# Mutating a nanobody against a translation elongation factor-like protein

The target, a translation elongation factor-like protein from Anaerolineaceae (possibly one domain of it): MEGKKVGEVVHYYDRISVAVIDVRGALKIGDTVHFLGHGSDFQQSISSMQIENEPILQANLGDMIALKTIKPVKRGTTLYVITD

The starting nanobody: QVQLVESGGGLVQAGGSLRLSCAASGFTLDKAVFHWYRQAPGKEREWVAAIYWKGGSTHYADSVKGRFTISRDNAKNTVYLQMNSLKPEDTAVYYCNVEPANRRYPFLSYWGQGTQVTVSS

Co-folded model of the target and the binder:
Amino acid sequence: MEGKKVGEVVHYYDRISVAVIDVRGALKIGDTVHFLGHGSDFQQSISSMQIENEPILQANLGDMIALKTIKPVKRGTTLYVITD
Amino acid sequence: QVQLVESGGGLVQAGGSLRLSCAASGFTLDKAVFHWYRQAPGKEREWVAAIYWKGGSTHYADSVKGRFTISRDNAKNTVYLQMNSLKPEDTAVYYCNVEPANRRYPFLSYWGQGTQVTVSS
Repeated sequence: MEGKKVGEVVHYYDRISVAVIDVRGALKIGDTVHFLGHGSDFQQSISSMQIENEPILQANLGDMIALKTIKPVKRGTTLYVITD
Repeated sequence: QVQLVESGGGLVQAGGSLRLSCAASGFTLDKAVFHWYRQAPGKEREWVAAIYWKGGSTHYADSVKGRFTISRDNAKNTVYLQMNSLKPEDTAVYYCNVEPANRRYPFLSYWGQGTQVTVSS
């Protein structure tokens, strides 16, 4: 695991495959993220993010965002942005 | 009603260029984000590039950075993807996608029908 911690899952909407993330470091469209913990261990690219139903291209410390996931995740799962 | 019409696909030799267009209508573009995605046969759909309509800020997948340029023409309500230095790996159906600003429906987005790009070696 060679990533920078960027957030934590605080809620998950199963029906629409959406995680709500408390952002703790910079994220942008195109990043590869690693969801790790609470039974999750997978990576995905970020192709869509939003705040309050408005699309955004990047998120920073303090933002509460929504993003779609390729697999379900539980509250408390940590996100890392993978570099190199 | 929302409509996205892609055009500009075709057959091109490796190293060549194509410009894709996505003409948009039926919604307020101001705070929308437009994307290009692509899907090769047997593969998952892959994000390529995005542009925020209002400010024109752009982001690219690493695989196309430096070769592809996403842009927009405010007068024509059209988003473009200029694809240079094309490789056989770029062969795919390219889709325009838009996420309008919409407070009632999270992740509401609309897709065009796609345009085929084939890069021969």

The site spans strands and loops of the target. Binder Phe107, in CDR3, rests on a strand surface formed by target Val18, Ser48, Met49, Gln50, Ala66, Leu67 and Lys68. Binder Val33 and His59 meet target Leu57 in a loop, and binder Trp47 covers target Ile29, Gly30 and Ser47. Numbering is sequential along each chain, with no antibody scheme.

All structures and binding changes here are computed predictions, not measurements. Each mutant is built on and compared with the incumbent, the best design so far.

## p.Phe107Trp

Carrying p.Phe107Trp, the binder is predicted to bind more weakly than the incumbent. The larger ring reaches the same target residues, but the backbone hydrogen bond to target Gln50 disappears, as does the bond from binder Tyr37 to target Ser47. A new salt bridge from binder Lys31 to target Glu54 apparently cannot compensate.

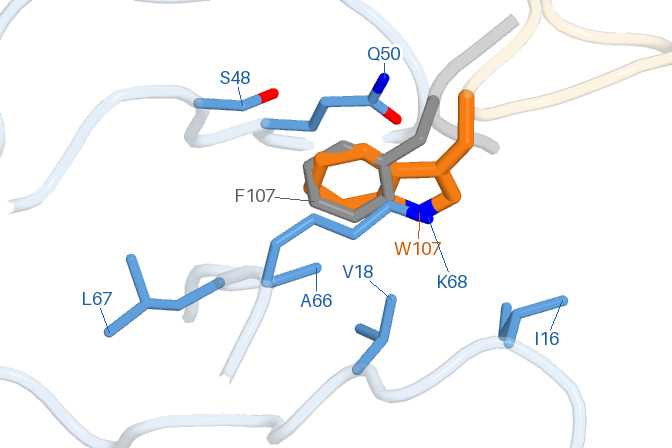
The p.Phe107Trp site, with the old side chain gray, the new one orange, and target residues including Val18, Gln50 and Ala66 blue. The close-ups each come from a single predicted structure, whose polar contacts are dashed; the text follows the consensus of the predictions, so the two can differ.

## p.Ala50Ser

The predicted outcome for p.Ala50Ser in CDR2 is a gain over the incumbent. Alanine only grazes target Leu57, whereas the slightly larger serine packs against it. Binder Lys31 gains a salt bridge to target Glu54 and binder Tyr52 meets target Ile56, while framework contacts with target Ser47 are lost. This suggests a shift toward the target loop. Ser50 is carried forward.

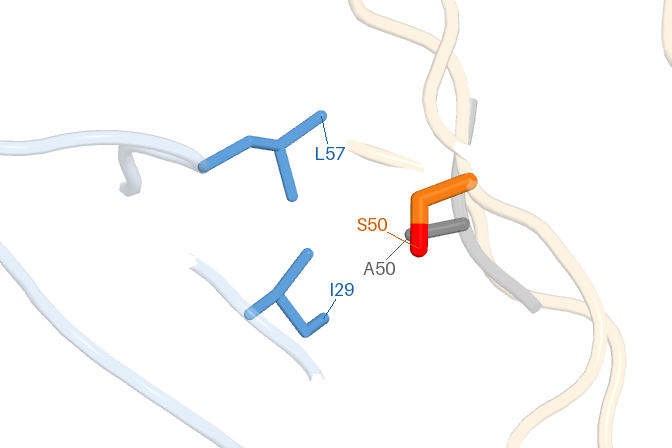
The p.Ala50Ser mutation beside target Ile29 and Leu57.

## p.Phe107Trp on the Ser50 background

Against the new incumbent, p.Phe107Trp is predicted to make a far poorer binder. Phenylalanine sits on the target strands, but with tryptophan the complex cannot be modelled reliably. The double ring may be too bulky here.

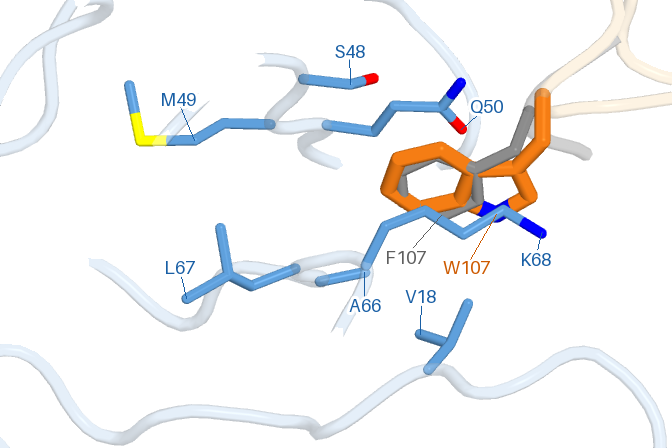
The p.Phe107Trp mutation among target Val18, Met49, Gln50 and Lys68.

## p.Ala101His

With p.Ala101His in CDR3, the binder is expected to hold the target more loosely. Histidine packs against target Asn53 and Glu54, which alanine only brushes, and binder Arg103 adds a backbone hydrogen bond to that asparagine. These added contacts do not explain the loss.

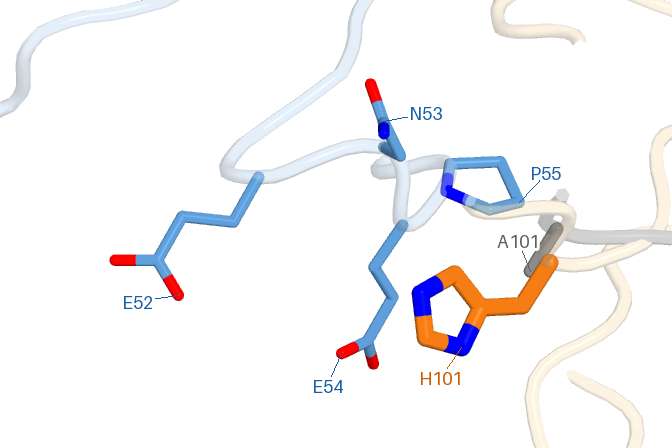
The p.Ala101His mutation near target Asn53, Glu54 and Pro55.

## p.His35Gln and p.Ile51Gly

For p.His35Gln in CDR1 with p.Ile51Gly in CDR2, the prediction is sharply reduced binding. Both positions make little target contact before or after. Binder Glu99 gains a hydrogen bond to target Gln50, but binder Lys31 loses its salt bridge. Glycine might loosen the support for CDR2, though neither mutation is tested alone.

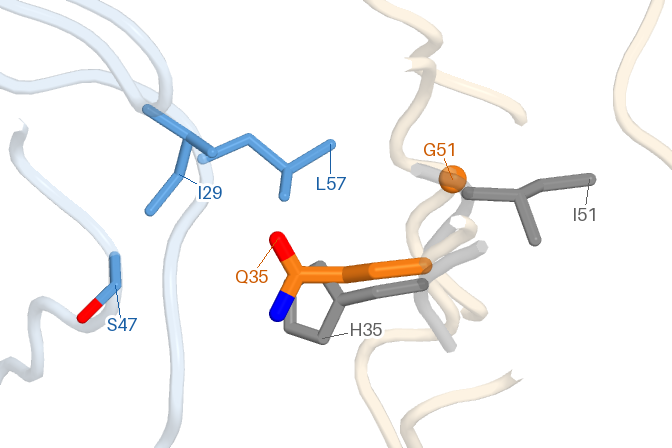
The p.His35Gln and p.Ile51Gly mutations with target Ile29, Ser47 and Leu57.

## p.Tyr52Asn

Carrying p.Tyr52Asn in CDR2, the binder roughly matches the incumbent in predicted binding. Tyrosine packs against target Ile56 and Leu57 and hydrogen-bonds to the latter's backbone, while the shorter asparagine scarcely reaches the loop. New packing of binder His59 against target Lys28 may offset this. The incumbent keeps Tyr52.

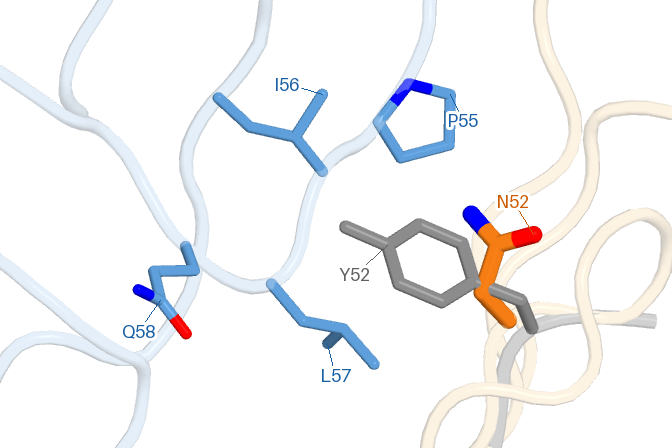
The p.Tyr52Asn mutation facing target Pro55 through Gln58.

## p.Asn102Asp

The computed outcome for p.Asn102Asp in CDR3 is a loss. Asparagine lightly touches target Asn53, and aspartate finds no lasting partner, although binder Ala101 now meets target Pro55. An unpaired charge near the interface may be costly, but the contacts offer little evidence.

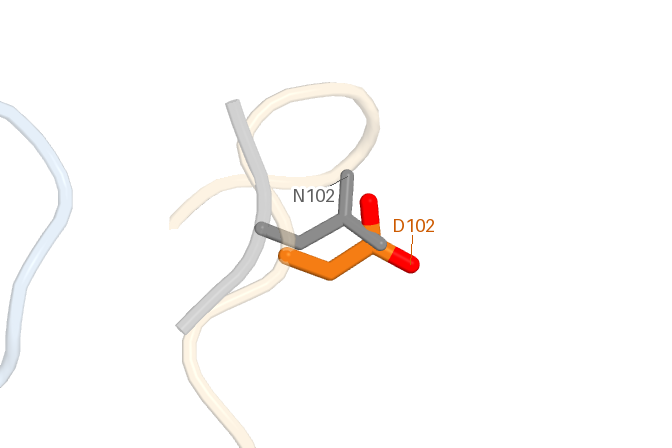
The p.Asn102Asp mutation, with no target residue close enough to draw.

## p.Lys31Gln and p.Arg103Ile

Together, p.Lys31Gln in CDR1 and p.Arg103Ile in CDR3 are predicted to leave a much poorer binder. No dependable binding arrangement emerges. Both remove positive charge: Lys31 pairs with target Glu54, while Arg103 only skims target Asn53. Losing the salt bridge is a plausible cause, but the two effects cannot be separated.

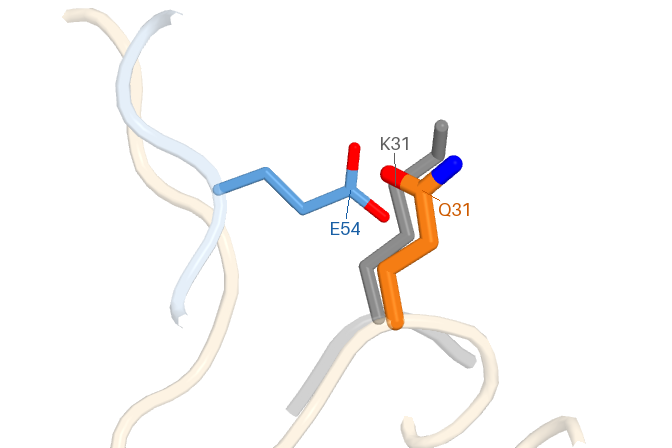
The p.Lys31Gln mutation opposite target Glu54.

## p.His59Thr and p.Phe107Gln

With p.His59Thr in CDR2 and p.Phe107Gln in CDR3, the modelled binding is far looser. Threonine keeps target Leu57 but loses Ile29, and polar glutamine retains only target Gln50 from phenylalanine's broad footprint. Binder Tyr52 also lets go of the loop. The lost ring probably matters, though either mutation could contribute.

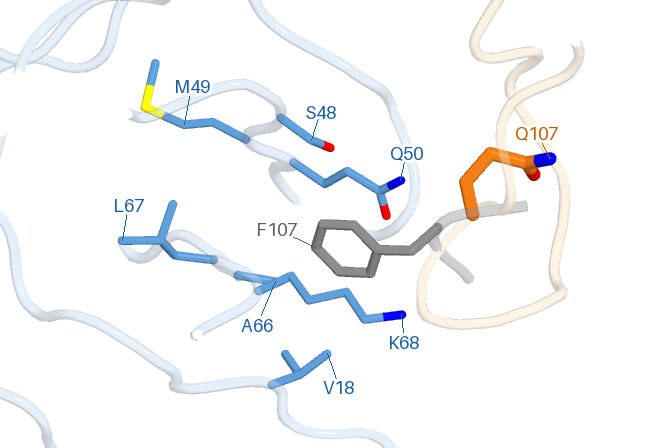
The p.Phe107Gln mutation among target Val18, Gln50 and Ala66.

## p.Phe107Leu

For p.Phe107Leu, the prediction is greatly reduced binding. Where phenylalanine lies across the target strands, leucine yields no trustworthy placement of the binder. Leucine is nonpolar but smaller and not flat, suggesting that hydrophobicity alone is insufficient.

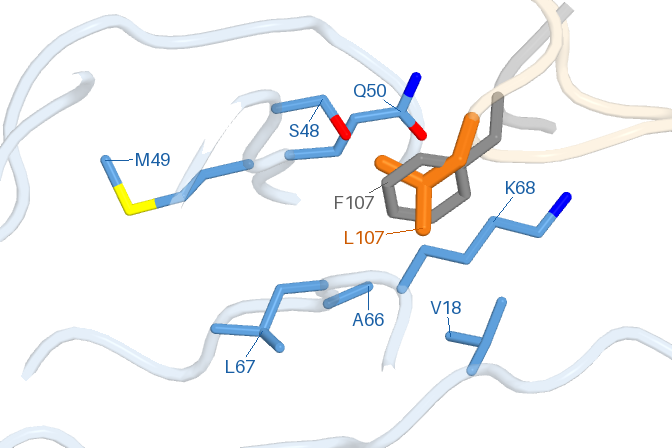
The p.Phe107Leu mutation near target Val18, Ser48 and Ala66.

## p.Phe107Ile

Carrying p.Phe107Ile, the binder forms a far weaker predicted interaction than the incumbent. Its position is too uncertain for contacts to be read. Isoleucine branches close to the backbone and probably cannot span the surface that the ring covers.

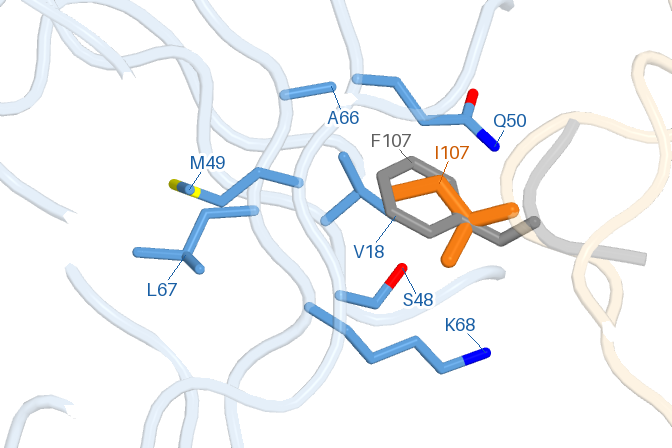
The p.Phe107Ile mutation near target Val18, Gln50 and Lys68.

## p.Tyr52Val and p.Phe107Tyr

The predicted outcome for p.Tyr52Val with p.Phe107Tyr is a large loss. No convincing complex forms in the model. Valine removes the ring beside target Ile56 and Leu57, and tyrosine brings a hydroxyl to the partly nonpolar strand surface. Burying that hydroxyl could be costly, but this pair does not isolate it.

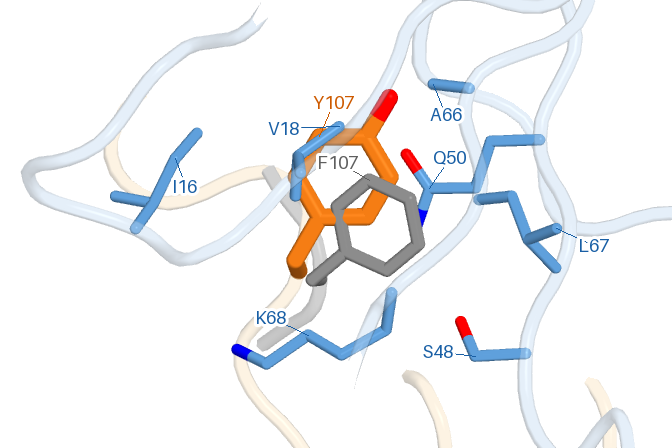
The p.Phe107Tyr mutation with target Ile16, Val18, Gln50 and Ala66.

## p.Ala101Thr

Against the incumbent, p.Ala101Thr is predicted to give a far poorer binder. Like alanine, threonine makes only glancing contact with target Asn53, Glu54 and Pro55, so the contacts leave the result unexplained. Its branching might disturb the shape of CDR3.

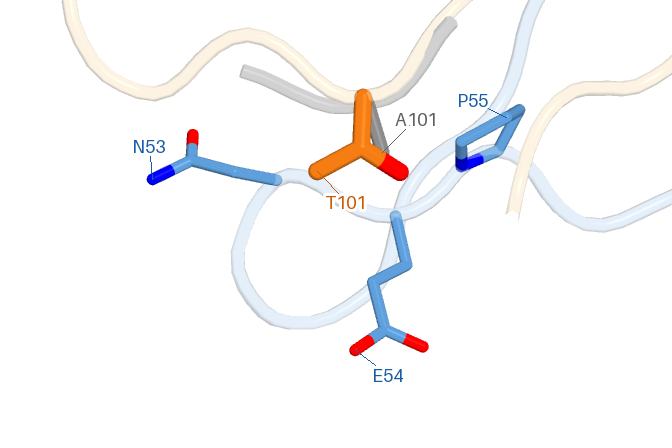
The p.Ala101Thr mutation beside target Asn53, Glu54 and Pro55.

## p.Pro106Gln

With p.Pro106Gln in CDR3, the binder is expected to bind more loosely. Proline hardly engages the target, whereas the mutant gains a backbone hydrogen bond to target Gln50, plus others from binder Asn102 and Arg104 to target Asn53. Proline's rigidity, next to binder Phe107, may be worth more than these bonds.

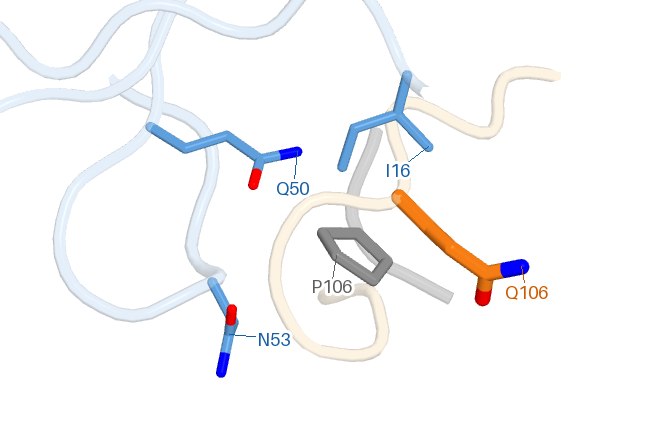
The p.Pro106Gln mutation with target Ile16, Gln50 and Asn53.

## p.Phe107Met

For p.Phe107Met, the prediction is much weaker binding. Methionine covers nearly the same surface, trading target Met49 for Leu67, and adds a backbone hydrogen bond to target Gln50. The contacts alone do not account for the drop. A flexible chain may fill this space less well than a rigid ring.

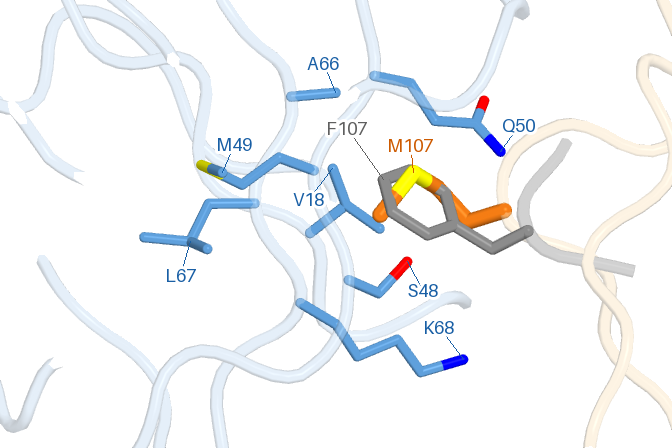
The p.Phe107Met mutation among target Val18, Met49, Gln50 and Leu67.

## p.Tyr52Asn and p.Ser57Val

Carrying p.Tyr52Asn and p.Ser57Val in CDR2, the binder forms a stronger predicted interaction than the incumbent. Binder Ser57 has no stable partner, but valine lays a nonpolar side chain against target Leu57. Binder Asn52 also packs there, without tyrosine's hydrogen bond, and binder His59 gains contact with target Lys28 and a hydrogen bond to target Gln58.

Because p.Tyr52Asn alone makes little difference, the gain points to valine, at least alongside Asn52. Both mutations are carried forward.

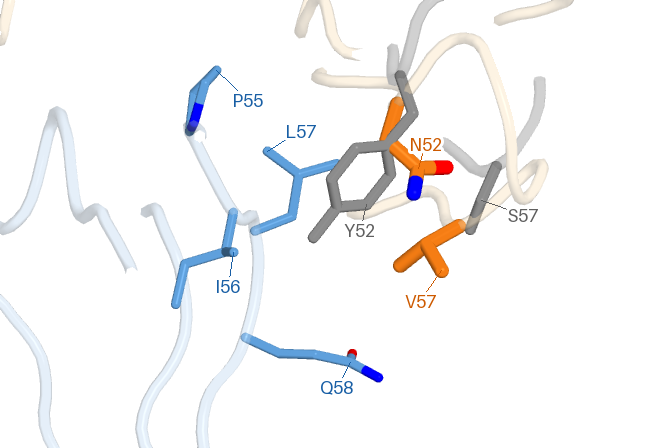
The p.Tyr52Asn and p.Ser57Val mutations facing target Pro55 through Gln58.

## p.Ser50Arg

The computed outcome for p.Ser50Arg is a large loss against the new incumbent. Serine fits against target Leu57, while arginine leaves the binder without a reliable placement. A long, charged side chain probably has too little room beside this leucine.

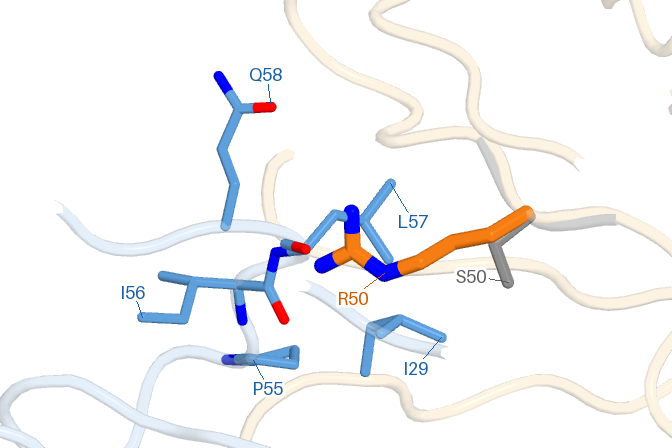
The p.Ser50Arg mutant laid onto the earlier design's pose, with target Ile29 and Pro55 through Gln58.

## p.Ala101Tyr

Against the incumbent, p.Ala101Tyr is predicted to make a better binder. Tyrosine packs against target Asn53 and Glu54, which alanine hardly reaches. Target Asn53 also gains backbone hydrogen bonds with binder Asn102 and Arg103, and packing from binder Pro106.

The ring may help seat CDR3 along the loop. However, histidine reaches the same target residues and fares worse on an earlier background, so ring chemistry or the CDR2 changes may decide the result. Tyr101 is kept.

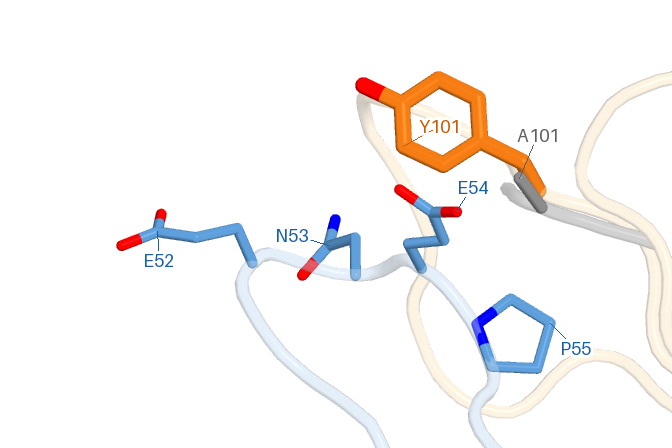
The p.Ala101Tyr mutation alongside target Glu52 through Pro55.

## The final design

The best design combines p.Ala50Ser, p.Tyr52Asn, p.Ser57Val and p.Ala101Tyr. Its interface is modelled with confidence, and its predicted binding is far better than that of the starting nanobody.

Final sequence: QVQLVESGGGLVQAGGSLRLSCAASGFTLDKAVFHWYRQAPGKEREWVASINWKGGVTHYADSVKGRFTISRDNAKNTVYLQMNSLKPEDTAVYYCNVEPYNRRYPFLSYWGQGTQVTVSS

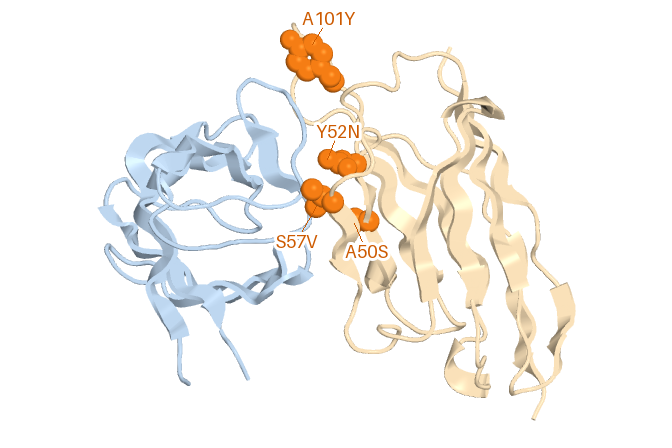
The final complex, with the target pale blue, the binder pale orange, and side chains that differ from the start as orange spheres.

## What this target wants from a binder

On the target's strands, the predictions favor phenylalanine at binder position 107. Tryptophan, leucine, isoleucine and methionine each do worse, as do the pairs containing glutamine or tyrosine. Neighboring Pro106 is preferred to glutamine.

Around target Leu57, they favor compact side chains: binder Val33, Ser50, Asn52 and Val57, flanked by His59. Along target Asn53 and Glu54, they favor binder Tyr101, accompanied by CDR3 backbone hydrogen bonds. Binder Lys31, Trp47 and Glu99 also contact the target, though none is tested alone.

The predictions argue against arginine at binder position 50, histidine or threonine at 101, and aspartate at 102. They also caution against choosing a mutation for extra contacts alone, since several mutants gain hydrogen bonds and still lose predicted binding.